Target: an N-acetyltransferase from Uruburuella (possibly one domain of it), with the sequence MRNIQHQPEQHRFALMKDDEEIGYIEYRQNNGGWEITETRIMPDFRGQSLARLLVDHVISEADRQGLAISASCDYAEEVLARSGRG

Starting nanobody, numbered sequentially along the chain: QVQLQESGGGLVQPGGSLRLSCAASGRTLSDDAVSWFRQAPGKEREFVATAYAFLGYTFYADSVQGRFTVSRDNAKNTVYLQMNSLKPEDTAVYYCAIDEDDGYTPGKYYWGQGTQVTVSS

Backbone model:
């Protein structure tokens, strides 16, 4: 089973495969929005753009909730800029 | 060596529809994220949409959300961009790209050759 779990009390989204966390994205709440602070994909699962998928998911959830989105980590900042966000 | 070939472009009136195809050779797309970009004359190449392999997840730029749909057919090793409700602002060369992102260097792309879409009365 594959999914993305929002863990709002930890300000975090976890990428799950068969009950194993294979990656995550963390954020902090800032000025009525979310600021992405870190992304990580476990080494065995790299090369499938999963870190970018996580950033895109956070963007989609922030949009759905009417929240501003930004990033302080270099990777996420570049992804936001390429998608027209930031 | 990976090669991507876009097709399906053309001239269409405002409000019309087109479906673009991105066929790959030299690489099986079933585990790849495939992105669509576009470039209008005098502008930088801009993101349009991504079809991820994981979860069948899709993501769209704000300017096309609700009008464009990306999909994949792994049996044909092809990704599609269905463009509905086309506007003159959608006029551009459309490129597909394989998105190999390792979490350190975003935008590791293998680019296609492009197909022209023109939306004009």
């Amino acid at each position: 089973m594959r999914n993305i779990q929002h863990q709002p009390e930890q300000h975090r989204f976890a990428l799950m495969k068969d009950d194993e966390e294979i990656g995550y994205i963390e954020y902090r709440q800032n000025n009525g929005g979310w600021e992405i602070t870190e992304t990580r994909i476990m080494p065995d699962f790299r090369g499938q753009s999963l870190a970018r998928l996580l950033v895109d998911h956070v963007i989609s959830e922030a949009d759905r909730q009417g929240l501003a989105i930004s990033a302080s980590c270099d990777y996420a900042e570049e992804v936001l800029a390429r998608s027209g966000r930031g | 060596q990976v090669q991507l070939q876009e097709s399906g472009g053309g001239l269409v009136q405002p409000g019309g529809s087109l479906r673009l195809s991105c066929a790959a050779s030299g690489r099986t797309l079933s585990d790849d994220a495939v992105s669509w970009f576009r470039q209008a004359p005098g502008k930088e190449r801009e993101f349009v949409a991504t079809a991820y392999a994981f979860l069948g997840y899709t993501f769209y730029a704000d300017s096309v959300q609700g009008r464009f749909t990306v999909s994949r057919d792994n049996a044909k090793n092809t990704v599609y961009l269905q463009m509905n409700s086309l506007k003159p602002e959608d006029t551009a060369v459309y490129y597909c790209a394989i998105d190999e992102d390792d979490g350190y260097t975003p935008g590791k792309y293998y680019w296609g050759q492009g197909t022209q879409v023109t939306v004009s009365s």

All structures and binding effects here are computed predictions, not measurements.

## A33L, T50W and D101F

The binder's Ala33 (CDR1) and Thr50 (CDR2) graze target Ser49 and Arg52, respectively, while its Asp101 (CDR3) hydrogen-bonds to target Ser49 and Tyr75. Is the binder improved by A33L, T50W and D101F?

Prediction: It appears not; binding worsens sharply. No reliable complex emerges. Three bulky hydrophobic side chains may crowd this polar patch.

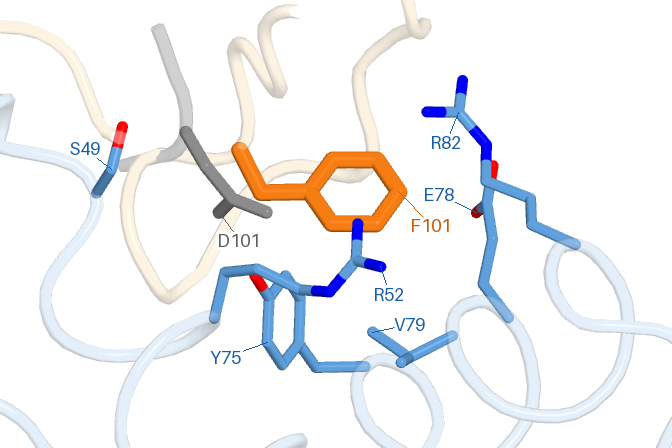
D101F near target Ser49, Arg52 and Tyr75, with the old side chain gray, the new one orange and target residues blue. Dashes in these pictures mark polar contacts in a single prediction; the description keeps to bonds found in a majority of the models.

## F54Q

The binder's Phe54 (CDR2) rests against target Arg2, Leu15, Leu50 and Leu53. Would F54Q count as an affinity-maturing swap?

Prediction: No, it erodes affinity. Glutamine hydrogen-bonds to target Arg2 and Gln48 but keeps only Leu50 of the three leucines. Polar bonds seem a poor substitute for a ring in this greasy pocket between strands and helix.

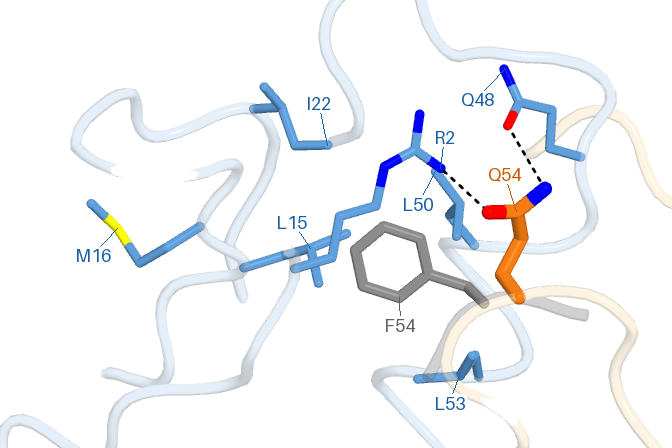
F54Q among target Arg2, Gln48, Leu15, Leu50 and Leu53.

## F54W and G103R

The binder's Phe54 sits in that pocket, and its Gly103 (CDR3) brushes target Ala51 and Tyr75. Would F54W with G103R leave binding unaffected?

Prediction: No, binding would rise, making this mutant the current lead. Tryptophan keeps the old contacts and adds target Met16, while arginine hydrogen-bonds to target Thr39 and leans on Tyr75. A fuller pocket, a longer reach or both could be responsible.

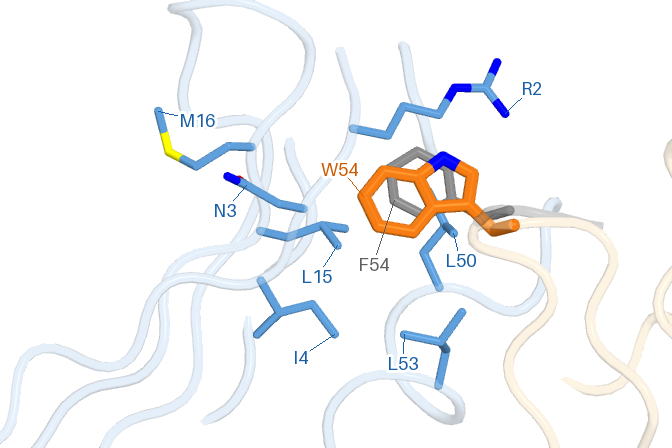
F54W among target Arg2, Leu15, Met16, Leu50 and Leu53.

## L55I and F59W

In CDR2, Leu55 touches target Arg2, Asn3 and Ile4, and Phe59 lies against target Asp56, Ile59, Ser83 and Arg85. Do L55I and F59W improve the current lead?

Prediction: It appears not; binding is much worse, with no dependable pose. Both swaps stay hydrophobic, so shape may be the problem, whether isoleucine's branching or tryptophan's bulk.

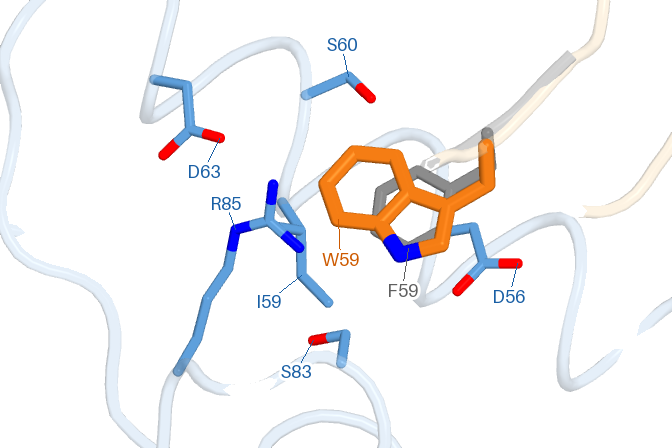
F59W near target Asp56, Ile59, Ser83 and Arg85, with the mutant laid onto the earlier design's pose.

## T50E, F59N and Y104N

The binder's Thr50 skims target Arg52 and Arg82, and its Phe59 covers target Ile59. Its Tyr104 (CDR3) contacts target Arg46 and hydrogen-bonds to the Ile41 backbone. Would T50E, F59N and Y104N mature affinity?

Prediction: No, affinity erodes severely, and the binder finds no convincing placement. Losing two aromatic rings probably outweighs any attraction between glutamate and the target's arginines.

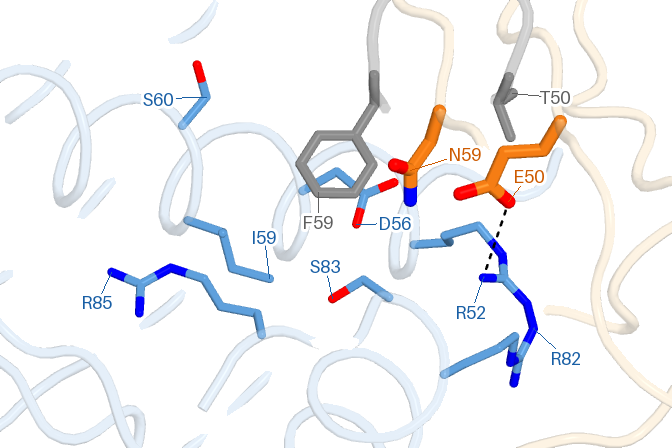
F59N and T50E near target Arg52, Ile59, Arg82 and Arg85.

## A33G and R103E

The binder's Ala33 only grazes target Arg52, while its Arg103 bonds to target Thr39 and rests on Tyr75. Is it true that A33G and R103E would leave binding unaffected?

Prediction: Yes, essentially unaffected, and the current lead stays. Glycine makes no lasting contact, while glutamate still reaches target Thr39 and Tyr75. Length and hydrogen bonding may matter more than charge at binder position 103.

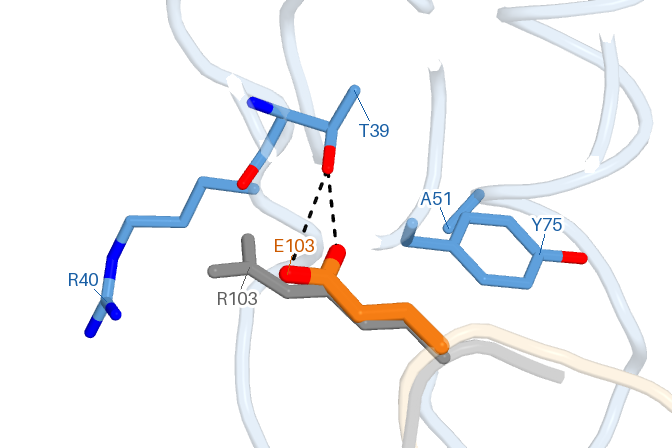
R103E beside target Thr39 and Tyr75.

## Y52D

The binder's Tyr52 (CDR2) lies along a target helix, hydrogen-bonding to Arg52, Asp56 and the Leu53 backbone. Is the binder improved by Y52D?

Prediction: It appears not; binding deteriorates badly, leaving no trustworthy pose. Aspartate is probably too short to cover target Leu53, and it brings a negative charge near the target's own Asp56.

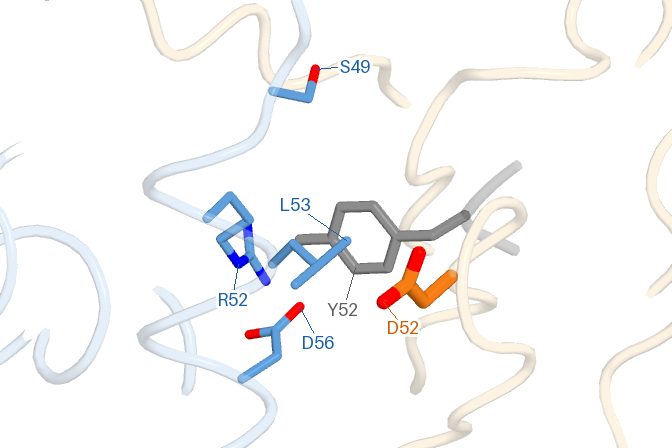
Y52D beside target Arg52, Leu53 and Asp56.

## F59V

The binder's Phe59 spans target Asp56, Ile59, Ser83 and Arg85. Would F59V be considered affinity-maturing?

Prediction: No, it costs a great deal of affinity, and no credible complex forms. This single swap shows that hydrophobicity is not enough here. Valine likely cannot bridge the surface that the flat ring covers.

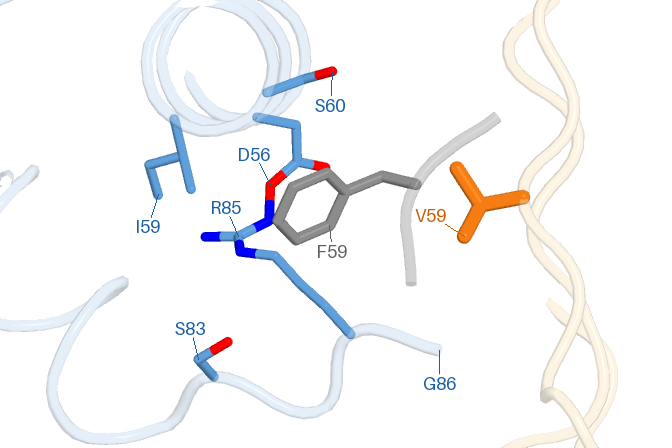
F59V near target Asp56, Ile59, Ser83 and Arg85.

## Y57T, F59L and R103V

The binder's Tyr57 (CDR2) touches target His57 and hydrogen-bonds to Ser60 and the Asp56 backbone. Its Phe59 covers target Ile59, and its Arg103 bonds to target Thr39. Would Y57T, F59L and R103V leave binding unchanged?

Prediction: No, binding would drop steeply. Threonine touches only target Leu53, leucine only Asp56, and valine meets Ala51 and Tyr75 without bonding to Thr39. The smaller side chains seem to give up too much reach.

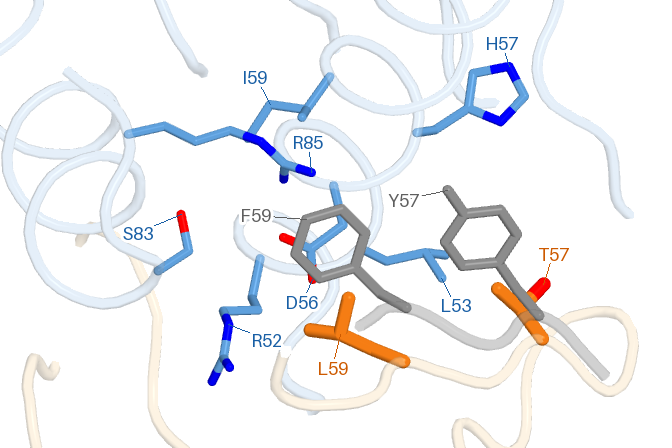
F59L and Y57T near target Leu53, Asp56, His57 and Ile59.

## Y52H, W54Y and R103G

The binder's Tyr52 bonds to target Arg52, Leu53 and Asp56, its Trp54 fills the leucine pocket, and its Arg103 reaches target Thr39. Do Y52H, W54Y and R103G make a better binder?

Prediction: It appears not; binding worsens. Tyrosine keeps the pocket contacts, but histidine hydrogen-bonds only to target Asp56, and glycine loses Thr39. The binder's Asp101 also loses its salt bridge to target Arg52. A thinner polar network is a plausible cause.

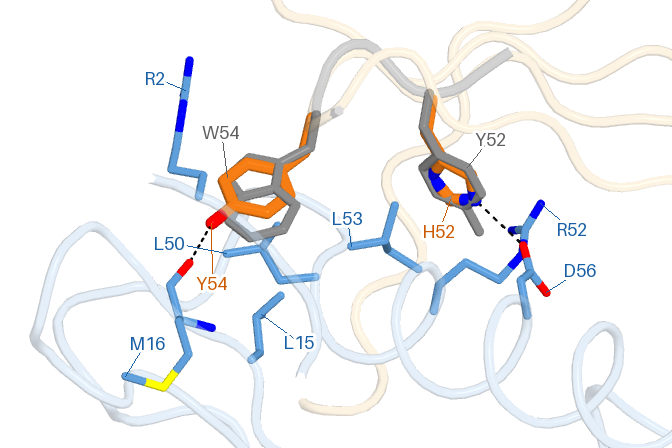
W54Y and Y52H near target Leu15, Met16, Arg52, Leu53 and Asp56.

## A33N

The binder's Ala33 makes only glancing contact with target Arg52. Would A33N be an affinity-maturing swap?

Prediction: Yes, it matures affinity, and this mutant becomes the current lead. Asparagine only brushes target Gln48 and Ser49. The binder's Thr50 gains a hydrogen bond to target Arg52, while its Tyr57 trades hydrogen bonds for contact with target Ile4 and Leu53. These shifts do not clearly explain the gain.

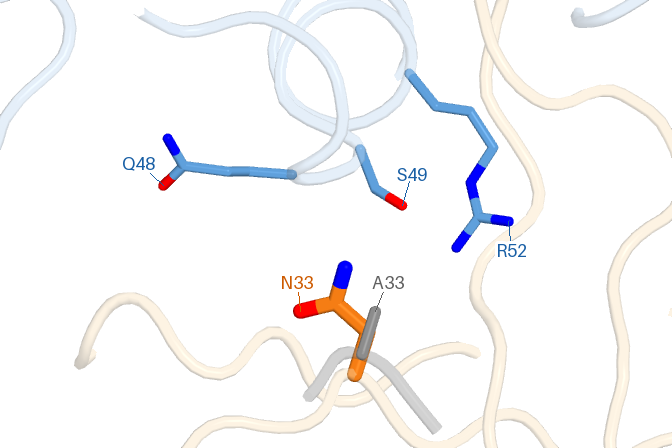
A33N near target Gln48, Ser49 and Arg52.

## F59N, D101N and R103D

The binder's Phe59 covers target Ile59, its Asp101 forms salt bridges with target Arg52 and Arg82, and its Arg103 bonds to the target's Thr39 backbone. Would binding be unaffected by F59N, D101N and R103D?

Prediction: No, it would fall heavily, with no well-defined pose. Losing the ring at binder position 59 could be enough, given F59V, and neutralizing Asp101 may add to the damage.

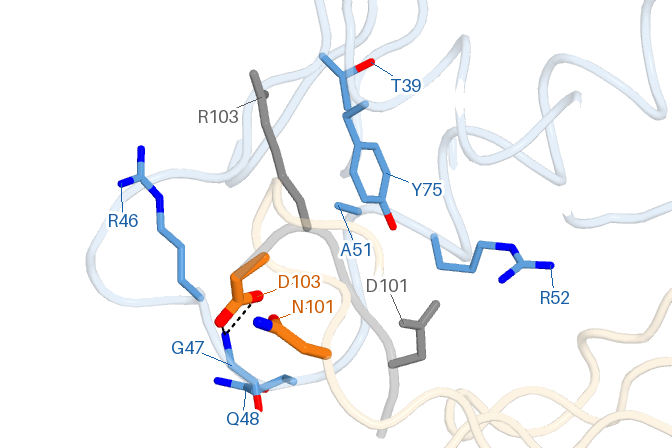
R103D and D101N near target Thr39, Arg52 and Tyr75.

## G56D, T105V and K108N

The binder's Gly56 (CDR2), Thr105 and Lys108 (both CDR3) make no persistent contact with the target. Is the binder improved by G56D, T105V and K108N?

Prediction: It appears so, and this mutant is now the current lead. Of the new residues, only valine touches the target, at Gly47. The binder's Trp54 also gains contact with target Lys17 and a backbone hydrogen bond to Arg2. A more negative binder might suit this arginine-rich surface, but no swap can be credited individually.

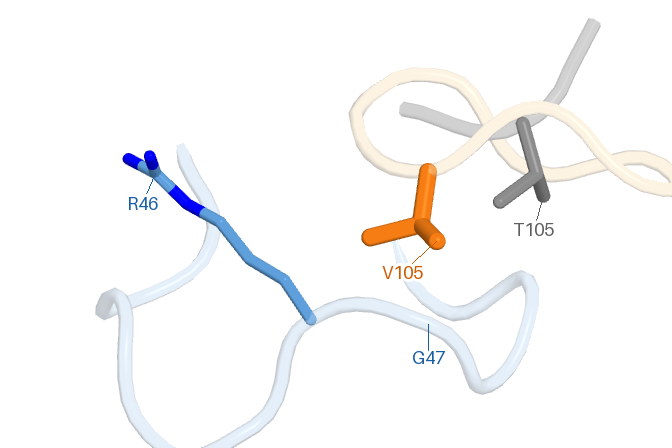
T105V beside target Arg46 and Gly47.

## W54F, R103G and Y104G

The binder's Trp54 contacts target Arg2, Lys17, Ile22 and the pocket leucines. Its Arg103 and Tyr104 hydrogen-bond to the backbones of target Thr39 and Ile41, respectively. Would W54F, R103G and Y104G mature affinity?

Prediction: No, they erode it. Phenylalanine loses target Lys17 and Leu53, and the glycines let go of Thr39 and Ile41. Gly103 makes new backbone bonds to target Ser49 and Tyr75, apparently too little to compensate.

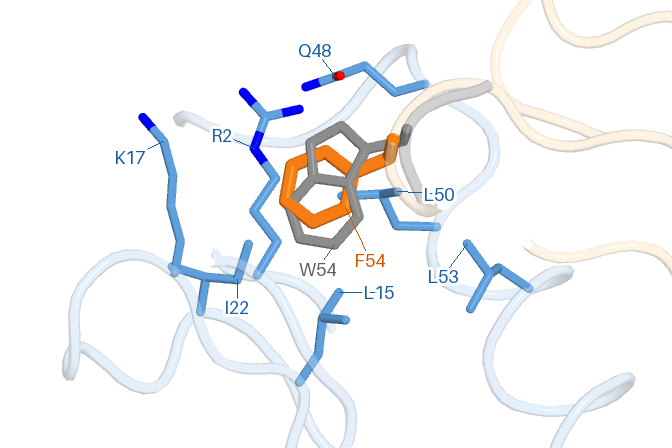
W54F among target Leu15, Lys17, Ile22, Leu50 and Leu53.

## E100T and D102A

In CDR3, Glu100 skims target Ser49, while Asp102 hydrogen-bonds to the backbone of the target's Gly47, Gln48 and Ser49 loop. Is it true that E100T and D102A would leave binding as it is?

Prediction: No, binding would drop substantially. Neither new residue holds on to the target, and the binder's Arg103 loses target Thr39, Ala51 and Tyr75. Asp102 probably anchors CDR3, though it is not tested alone.

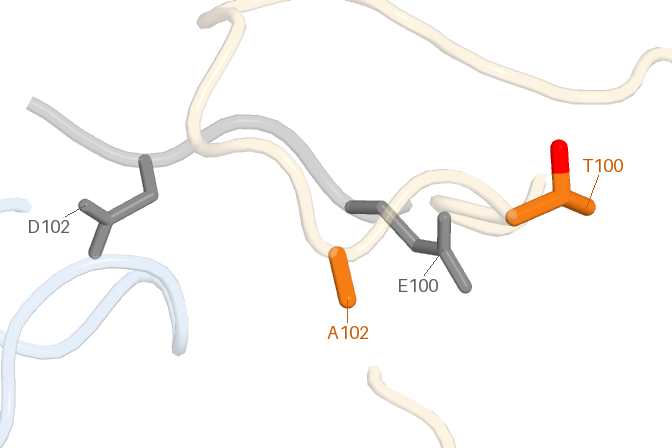
D102A and E100T, with the old binder laid onto the new pose and no target residue close enough to draw.

## Y109W

The binder's Tyr109 (CDR3) lightly brushes target Arg52. Does Y109W improve the binder?

Prediction: It appears not; binding is about the same, and the current lead stays. Tryptophan merely grazes target Arg82, so the larger ring seems to find little to grip at this edge.

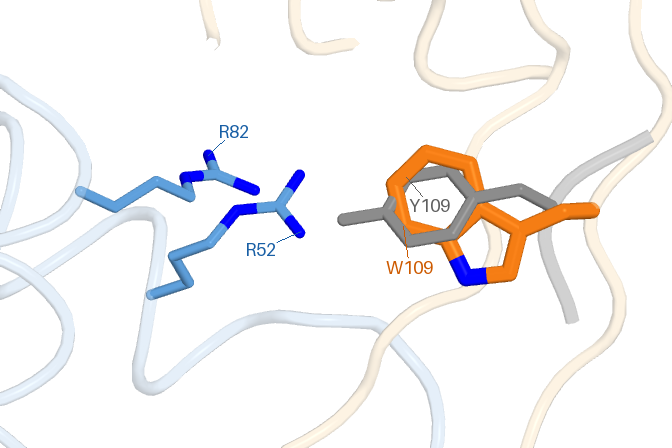
Y109W near target Arg52 and Arg82.

## Y52H, Y57I and R103N

The binder's Tyr52 hydrogen-bonds to target Arg52 and Asp56, its Tyr57 to target Asp56 and Ser60, and its Arg103 to target Thr39. Would Y52H, Y57I and R103N be considered affinity-maturing?

Prediction: No, affinity erodes sharply. Histidine keeps only the bond to target Asp56, isoleucine touches Leu53 and His57 without hydrogen bonds, and asparagine merely skims Arg46. The binder's Asp102 also loses much of its hold on the target loop. Weakening both CDR2 and CDR3 likely explains the drop.

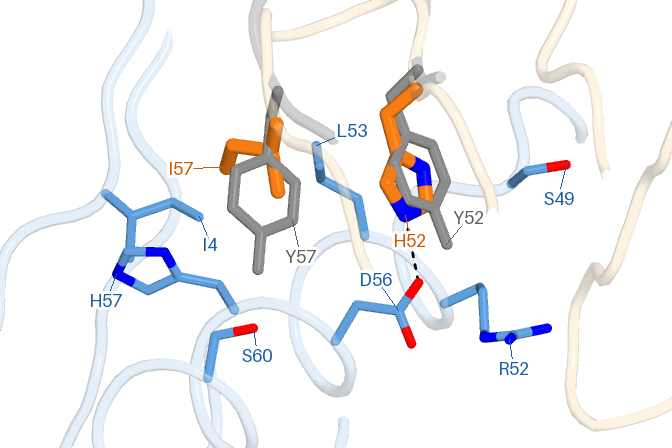
Y52H and Y57I near target Arg52, Leu53, Asp56, His57 and Ser60.

## What the target wants

The best design carries A33N, F54W, G56D, G103R, T105V and K108N. It has a confidently modelled interface and is predicted to bind far better than the starting nanobody.

Final sequence: QVQLQESGGGLVQPGGSLRLSCAASGRTLSDDNVSWFRQAPGKEREFVATAYAWLDYTFYADSVQGRFTVSRDNAKNTVYLQMNSLKPEDTAVYYCAIDEDDRYVPGNYYWGQGTQVTVSS

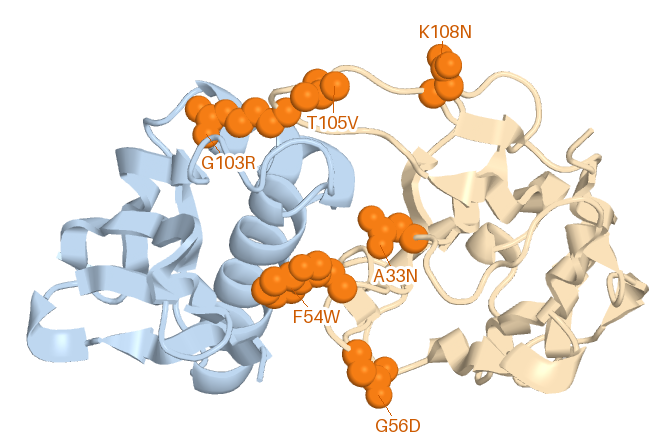
The final complex, with the target pale blue, the binder pale orange and side chains that differ from the start as orange spheres.

The predictions favor an aromatic CDR2. Binder position 54 wants a large ring in the pocket formed by target Leu15, Leu50 and Leu53, with tryptophan in the best design. Tyr52 and Tyr57 combine surface contact with hydrogen bonds along the helix bearing target Asp56, and Phe59 covers target Ile59. Single swaps support the rings at binder positions 52, 54 and 59, while the evidence for Tyr57 comes from combined swaps.

In CDR3, the predictions favor acidic side chains: Asp99 and Asp101 pair with target Arg52, and Asp102 grips the backbone from target Gly47 to Ser49. Binder position 103 seems to suit a long polar residue of either charge that reaches target Thr39, with Tyr104 alongside bonding to target Ile41. In CDR1, asparagine is preferred to alanine at position 33 and hydrogen-bonds to target Ser49 in the final model.

The predictions argue against shrinking the CDR2 rings, removing the CDR3 aspartates or adding bulk at binder positions 33, 50 and 101 together. Above all, they favor keeping Phe59, since every mutant that replaces it fares far worse.